Scientist: The starting design is a 68-residue minibinder against a Brevundimonas protein of the methylphosphotriester-DNA--protein-cysteine methyltransferase family.

Target, possibly a single domain: MSGRSATSAASDGRDGRAFRPRSARPFSPFLMHPSSDDPHRRDRRLAQLYRRDPRAEGRFWCSVVTTGVYCRPTCPSRHARPENIRLHDTLSEARATGFRPCGRCLPEEPSLLDRQRALIETACRLIDRNGPMSHAALAEATGLSASQFYKLFRRFTDTTPTGWAKRREGEPGWPPTPQ

Starting binder: DIEEKYKKDIKELFEKYPDLSVEKLYDKFIELFIKRGKEIKKNKEYVQEFIGGFLKMIKKYKEKKKKQ

Predicted complex (target, then binder):
């Protein structure tokens, strides 16, 4: 019996598989944060709301009891006191309050941040289909300046376009045949 | 008119593929996006509106699927 080591590999197990490096923890930069099991979820979301954290966009909505509106977490309007703010996981839930959509942040329309996220996802899918692409080609394809493209790509993916393409190295058929 | 053209493209995409997953709809959108490449290349405003229109429809699609 090897005294090891197993690090516990065994320990995991209870199911007989390797230690869970493949856990359900998010790998994709477009996946949501941890689930509703987080006991500090409201406090974290309120903190994001008060600093107008752009990463909160699309992740939750709020409604304000005193004014009767529902908003994006990045709404530029003056913030209500915490006890007058309700948080909602979906736009449908925010809408279900019966409150009106805020006229300043326009929560029913795609936000600037939603558009930016989609532009970066489009860039990622272009890389996946075409193989590595120049930074100029990606910026052009998304309609962004080179500096905006880099900033947003890093923000949404936590890597670079080169790093994104590199994750595919070793896969069958990668890179795609050059044109 | 560019605005009417992209709205038509997006509408036809969702009509053609009413039962695809969101992930596969996004793949079909990318195919369409590439097909429109010359117009997209010439007009950054068209890019933004095209993607914005798709996002609006995908949001409605997700809500519809959730009710089912």
């Amino acid at each position: 019996m090897s005294g090891r080591s197993a690090t516990s590999a065994a320990s995991d197990g209870r199911d007989g598989r390797a230690f869970r490096p493949r856990s359900a923890r998010p790998f994709s930069p477009f996946l949501m944060h941890p689930s509703s099991d987080d006991p500090h979820r409201r406090d974290r979301r309120l903190a994001q709301l008060y600093r107008r954290d752009p990463r909160a966009e699309g992740r939750f909505w709020c409604s304000v009891v005193t004014t009767g509106v529902y908003c994006r977490p990045t709404c530029p309007s003056r913030h209500a006191r915490p006890e007058n703010i309700r948080l909602h996981d979906t736009l449908s839930e925010a809408r279900a309050t019966g409150f009106r959509p805020c006229g300043r942040c326009l929560p029913e329309e795609p936000s600037l941040l939603d558009r930016q996220r989609a532009l970066i996802e489009t860039a990622c899918r272009l890389i996946d289909r075409n193989g590595p692409m120049s930074h100029a080609a990606l910026a052009e394809a998304t309609g962004l300046s080179a500096s905006q493209f880099y900033k947003l790509f890093r923000r949404f993916t936590d890597t670079t376009p080169t790093g994104w393409a590199k994750r595919r190295e070793g896969e069958p058929g990668w890179p795609p045949t050059p044109q | 008119d560019i605005e009417e053209k992209y709205k038509k493209d997006i509408k036809e995409l969702f009509e053609k593929y009413p039962d695809l997953s969101v992930e596969k709809l996004y793949d079909k959108f990318i195919e369409l996006f590439i097909k429109r490449g010359k117009e997209i290349k010439k007009n950054k405003e068209y890019v933004q509106e095209f993607i914005g229109g798709f996002l609006k429809m995908i949001k409605k699609y997700k809500e519809k699927k959730k009710k089912q």

How does it sit?

Colleague: All structures and binding effects here are computed from modelled interfaces, not measured. The binder's second and third helices lie against a mostly helical surface. Its Ile30, Ile34, Ile51 and Leu55 cover a strip including the target's Ala118, Leu119, Thr122 and Leu126, while its Glu23 and Asp27 form salt bridges with the target's Arg125.

Scientist: What happens with binder substitutions Gly37 to Arg and Lys59 to Met?

Colleague: Gly37 has no steady contact, and Lys59 only grazes the target's Leu91, Pro107 and Glu108. Predicted affinity rises sharply, and both carry forward. Met59 packs against the target's Pro110, and binder Glu31 gains a salt bridge to target Arg129. An uncharged side chain plausibly suits the proline ring, though Arg37, still without a partner, may contribute indirectly.

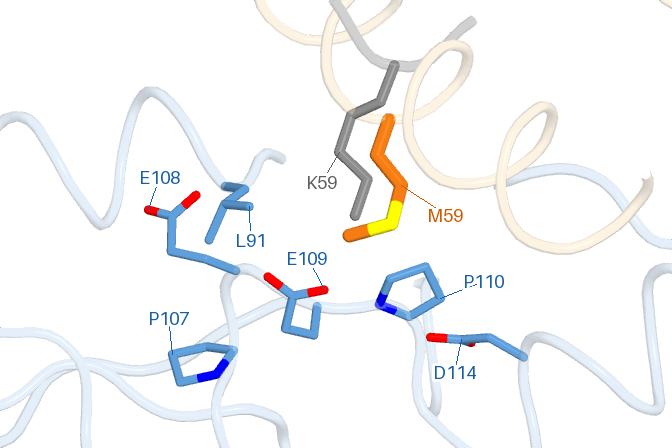
Lys59 to Met near target Pro110, with the old side chain gray, the new one orange and target residues blue. In every panel, a dashed line is a polar contact in that particular model; the text goes by what most predictions agree on, which may be fewer bonds.

Scientist: On that background, Glu3 to Lys and Tyr26 to Lys?

Colleague: Glu3 has no lasting contact. Tyr26 rests on the target's Glu121 and Arg125 and hydrogen-bonds to its Ala118 backbone. This variant ranks higher, becoming the best design so far. Lys3 stays unengaged. Lys26 keeps the packing and trades the hydrogen bond for a salt bridge to Glu121, which may outweigh repulsion from Arg125.

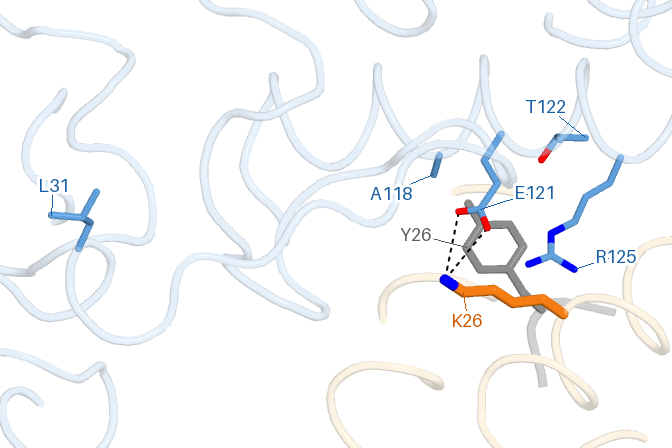
Tyr26 to Lys beside target Glu121 and Arg125.

Scientist: What about Asp27 to His, Lys41 to Glu and Val47 to Thr?

Colleague: Asp27 pairs with the target's Arg125, Lys41 lies against its Glu140, and Val47 brushes its Ala141 to Gly143 stretch. Predicted affinity falls steeply, and no reliable binding arrangement emerges. Losing a salt bridge and putting an acid near Glu140 could both hurt.

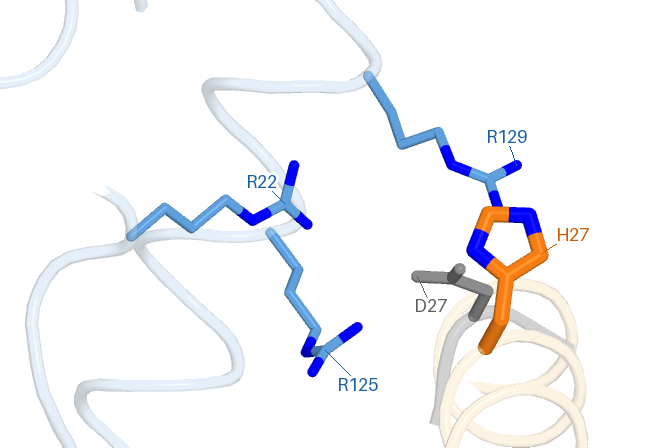
Asp27 to His, overlaid on the earlier pose, near target Arg125 and Arg129.

Scientist: And Asp27 to Ser with Ile34 to Phe?

Colleague: Asp27 has that same salt bridge, and Ile34 sits on the target's Leu126. The variant ranks far lower, with its placement uncertain. Serine may leave Arg125 poorly covered, or the phenyl ring may crowd Leu126.

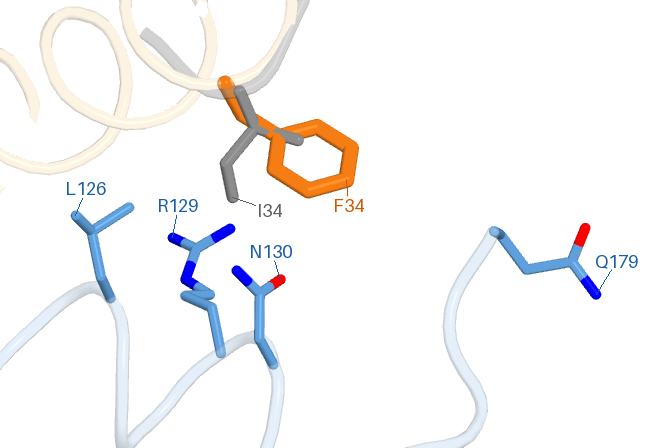
Ile34 to Phe, overlaid on the earlier pose, near target Leu126 and Arg129.

Scientist: How do Glu31 to Leu and Gln48 to Asp fare?

Colleague: Glu31 packs and pairs with the target's Arg129. Gln48 touches the target's Leu119 and hydrogen-bonds to the backbone of its Thr142 and Gly143. Predicted affinity drops a long way, leaving no trustworthy pose. Leucine cannot form a salt bridge, and aspartate cannot donate hydrogen bonds as glutamine does, so either could be responsible.

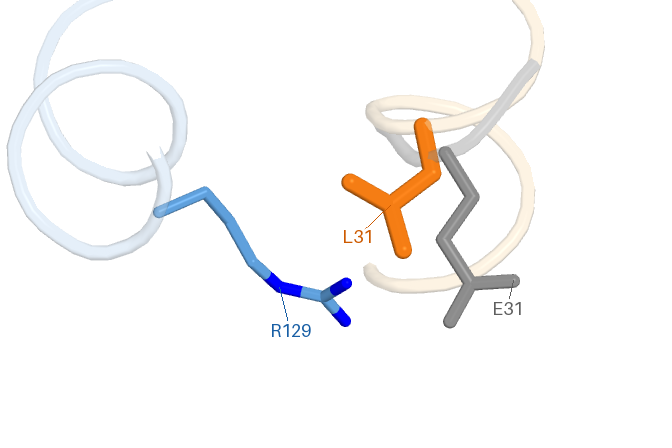
Glu31 to Leu, overlaid on the earlier pose, beside target Arg129.

Scientist: Suppose we take Gln48 to Asn, Gly52 to Glu and Leu55 to Gln.

Colleague: Gln48 holds that target loop, Gly52 has no steady partner, and Leu55 nestles among the target's Pro110, Asp114, Arg115 and Ala118. This ranks much lower, without a dependable pose. Asparagine may be too short to reach the loop, and the other substitutions add polarity around a nonpolar contact.

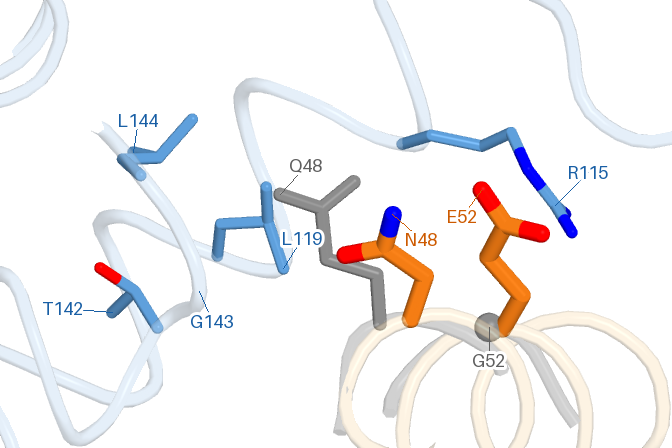
Gln48 to Asn and Gly52 to Glu, overlaid on the earlier pose, near target Arg115, Leu119 and Thr142.

Scientist: What of Lys26 to Tyr, Lys42 to Glu and Gln48 to Lys?

Colleague: Lys26 pairs with the target's Glu121, Lys42 makes no regular contact, and Gln48 meets the target's Leu119 and loop backbone. Predicted affinity falls. Tyr26 still packs but has no salt bridge, while neither Glu42 nor Lys48 engages the target. The lost polar contacts probably matter.

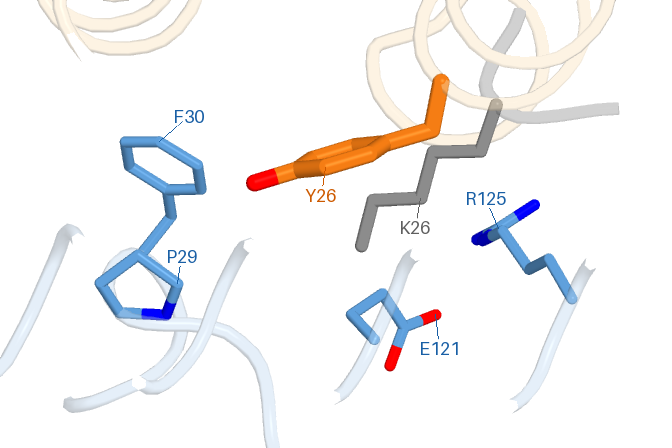
Lys26 to Tyr beside target Glu121 and Arg125.

Scientist: And Glu31 to Asp, Gly52 to Ile and Ile58 to Leu?

Colleague: Of these, only Glu31 has a steady partner, the target's Arg129. The variant ranks higher, and all three join the best design so far. Asp31 keeps the salt bridge, binder Ile30 now also touches Arg129, and Leu58 stays out of contact. Ile52 packs against the target's Arg115, which binder Leu55 releases. Isoleucine may cover arginine's nonpolar stem and steady the helix better than glycine, although its share is not isolated.

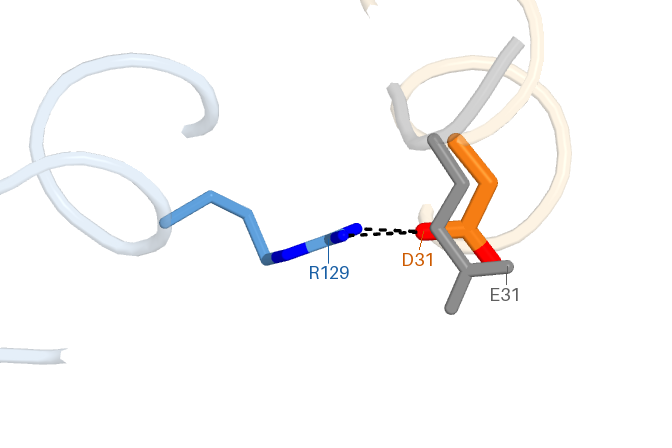
Glu31 to Asp beside target Arg129.

Scientist: From there, Lys26 to Gln with Asp27 to Trp?

Colleague: The old residues form salt bridges with the target's Glu121 and Arg125, respectively. Predicted affinity is essentially unchanged, so neither substitution is kept. Gln26 hydrogen-bonds to Arg125, and Trp27 lies against the target's Arg125 and Arg129. Aromatic rings suit arginine, so these contacts may compensate for the lost charge pairs.

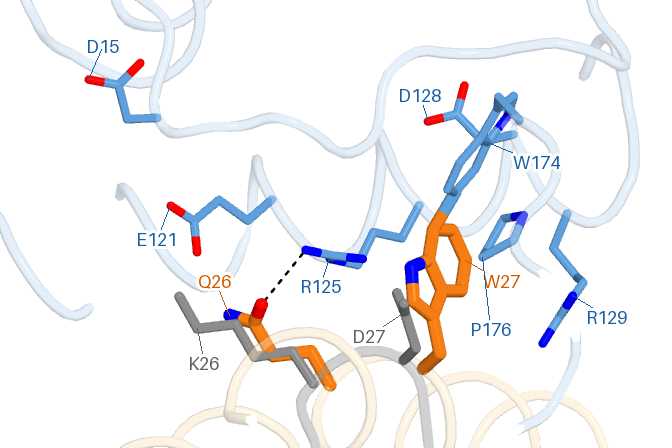
Asp27 to Trp and Lys26 to Gln near target Glu121, Arg125 and Arg129.

Scientist: How about Glu23 to Lys, Lys26 to Asn and Lys44 to Tyr?

Colleague: In that order, the old residues pair with the target's Arg125, Glu121 and Glu140. The variant ranks far lower and cannot be placed with confidence. Removing those salt bridges while setting a positive charge near Arg125 is a plausible cause.

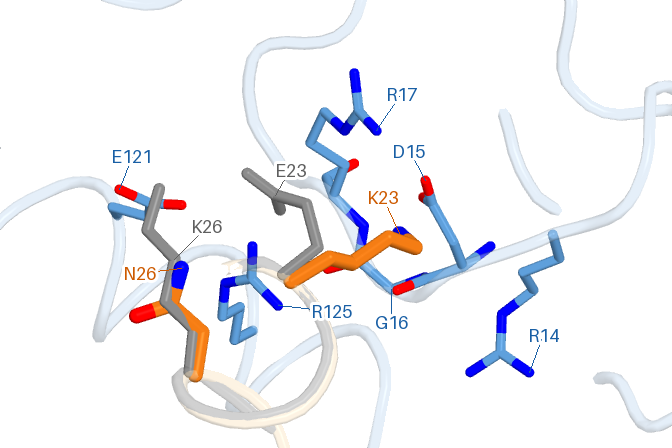
Lys26 to Asn and Glu23 to Lys, overlaid on the earlier pose, near target Glu121 and Arg125.

Scientist: And Glu23 to Leu with Gln48 to Ala?

Colleague: Glu23 pairs with the target's Arg125, despite sitting near its like-charged Glu121. Gln48 grips the target's Leu119, Thr142 and Gly143. There is a large fall in predicted affinity. Leu23 hardly reaches Arg125, and Ala48 has no steady contact, suggesting the binder loosens at both sites.

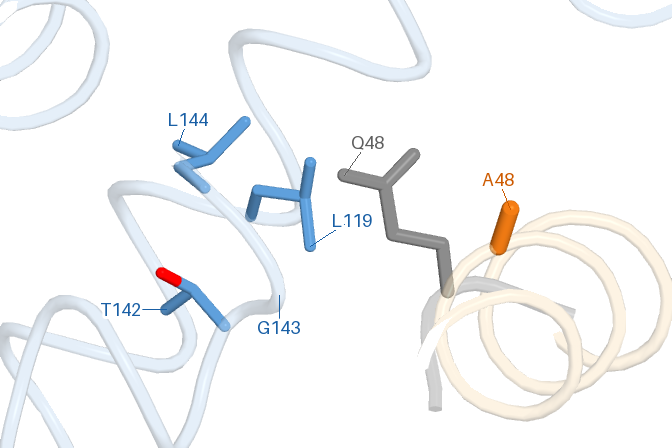
Gln48 to Ala near target Leu119, Thr142 and Gly143.

Scientist: What do Phe29 to Ile and Lys41 to Trp do?

Colleague: Phe29 only skims the target's Thr122, and Lys41 now just grazes its Glu140. The variant ranks much lower, with no convincing pose. Such light contacts don't explain this, though Phe29 might support the binder's own fold.

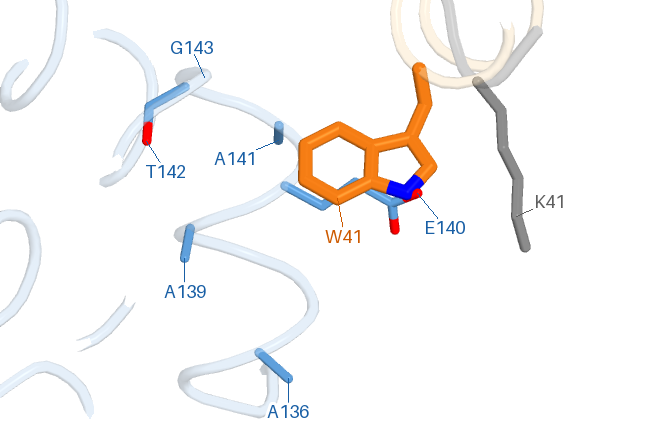
Lys41 to Trp, overlaid on the earlier pose, near target Glu140.

Scientist: And Glu23 to Pro together with Phe29 to Ile?

Colleague: Glu23 pairs with the target's Arg125, and Phe29 lightly touches its Thr122. Predicted affinity falls heavily. Pro23 scarcely meets Arg125, Ile29 has no stable contact, and binder Phe33 loses its packing on target Leu126. The missing salt bridge or a disturbed second helix could account for it.

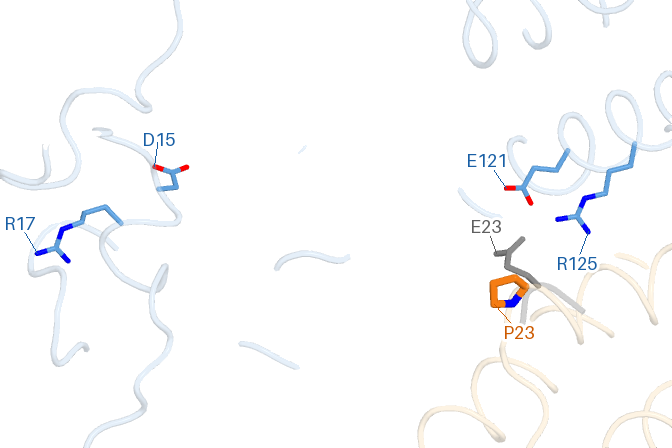
Glu23 to Pro near target Glu121 and Arg125.

Scientist: What about Lys26 to Glu, Lys41 to Gln and Gln48 to Tyr?

Colleague: Lys26 pairs with the target's Glu121, Lys41 brushes its Glu140, and Gln48 bonds to its loop backbone. This lands far lower in the ranking. Glu26 pairs with the target's Arg125, but binder Glu23 loses that bridge, and Glu26 faces like-charged Glu121. Gln41 remains marginal. Tyr48 keeps the target's Leu119 and hydrogen-bonds to its Arg115, but lets go of the loop. The new bonds apparently don't replace the old.

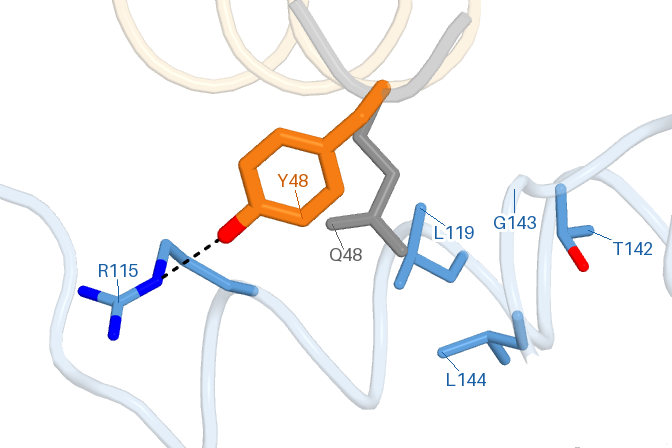
Gln48 to Tyr near target Arg115, Leu119 and Thr142.

Scientist: And Lys5 to Leu, Ile52 to Gly and Met57 to Glu?

Colleague: Ile52 rests on the target's Arg115, while the others have no consistent contact. Predicted affinity falls. Gly52 loses that packing and only brushes the target's Pro110. This fits a useful role for isoleucine, though Leu5 and Glu57, both still unengaged, could affect the fold.

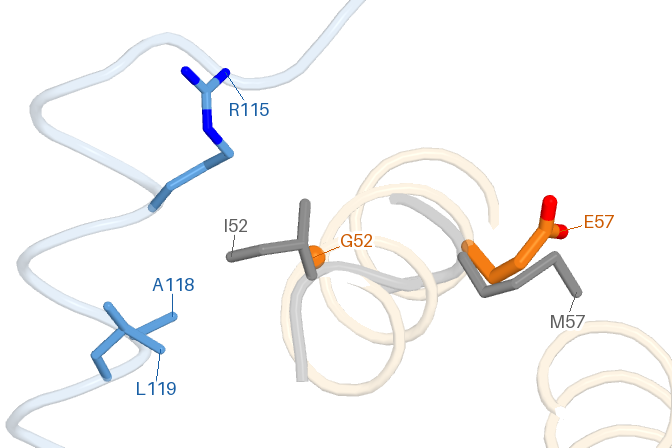
Ile52 to Gly and Met57 to Glu, with target Arg115, Ala118 and Leu119.

Scientist: Which design comes out best overall?

Colleague: The one combining Glu3 to Lys, Tyr26 to Lys, Glu31 to Asp, Gly37 to Arg, Gly52 to Ile, Ile58 to Leu and Lys59 to Met. It ranks far above the start, with a confidently modelled interface.

Its sequence: DIKEKYKKDIKELFEKYPDLSVEKLKDKFIDLFIKRRKEIKKNKEYVQEFIIGFLKMLMKYKEKKKKQ

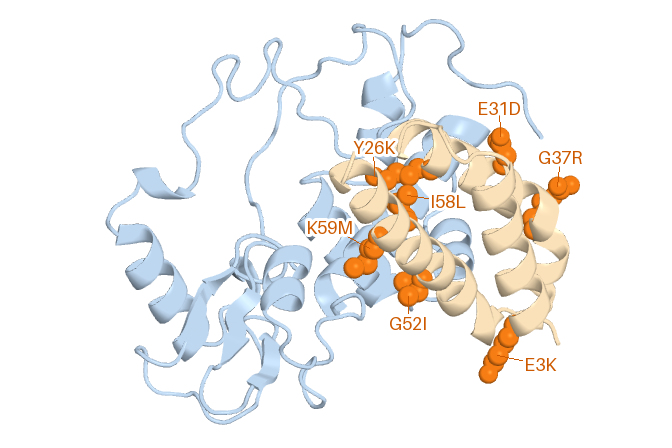
The final complex, with the target pale blue, the binder pale orange and side chains that differ from the start as orange spheres.

Scientist: So what does this target want from a binder?

Colleague: The predictions favor a nonpolar center with matched charges around it. Binder Ile30, Phe33, Ile34, Ile51 and Leu55 cover the target's strip from Ala118 to Leu126, with Ile52 on its Arg115 and Met59 on its Pro110. Acids at binder positions 23, 27 and 31 meet the target's Arg125 and Arg129, although Trp27 is tolerated alongside Gln26. Binder Lys26, Lys44, Lys56 and Glu63 pair with target Glu121, Glu140, Glu109 and Arg95, respectively. Position 48 appears to need glutamine's reach and hydrogen bonding to the target's loop backbone.

Since substitutions always come in groups, individual roles remain inferences. Still, the predictions argue against replacing binder Gln48, Glu23 or Phe29, removing the acid at 31, returning to glycine at 52, or making position 55 polar.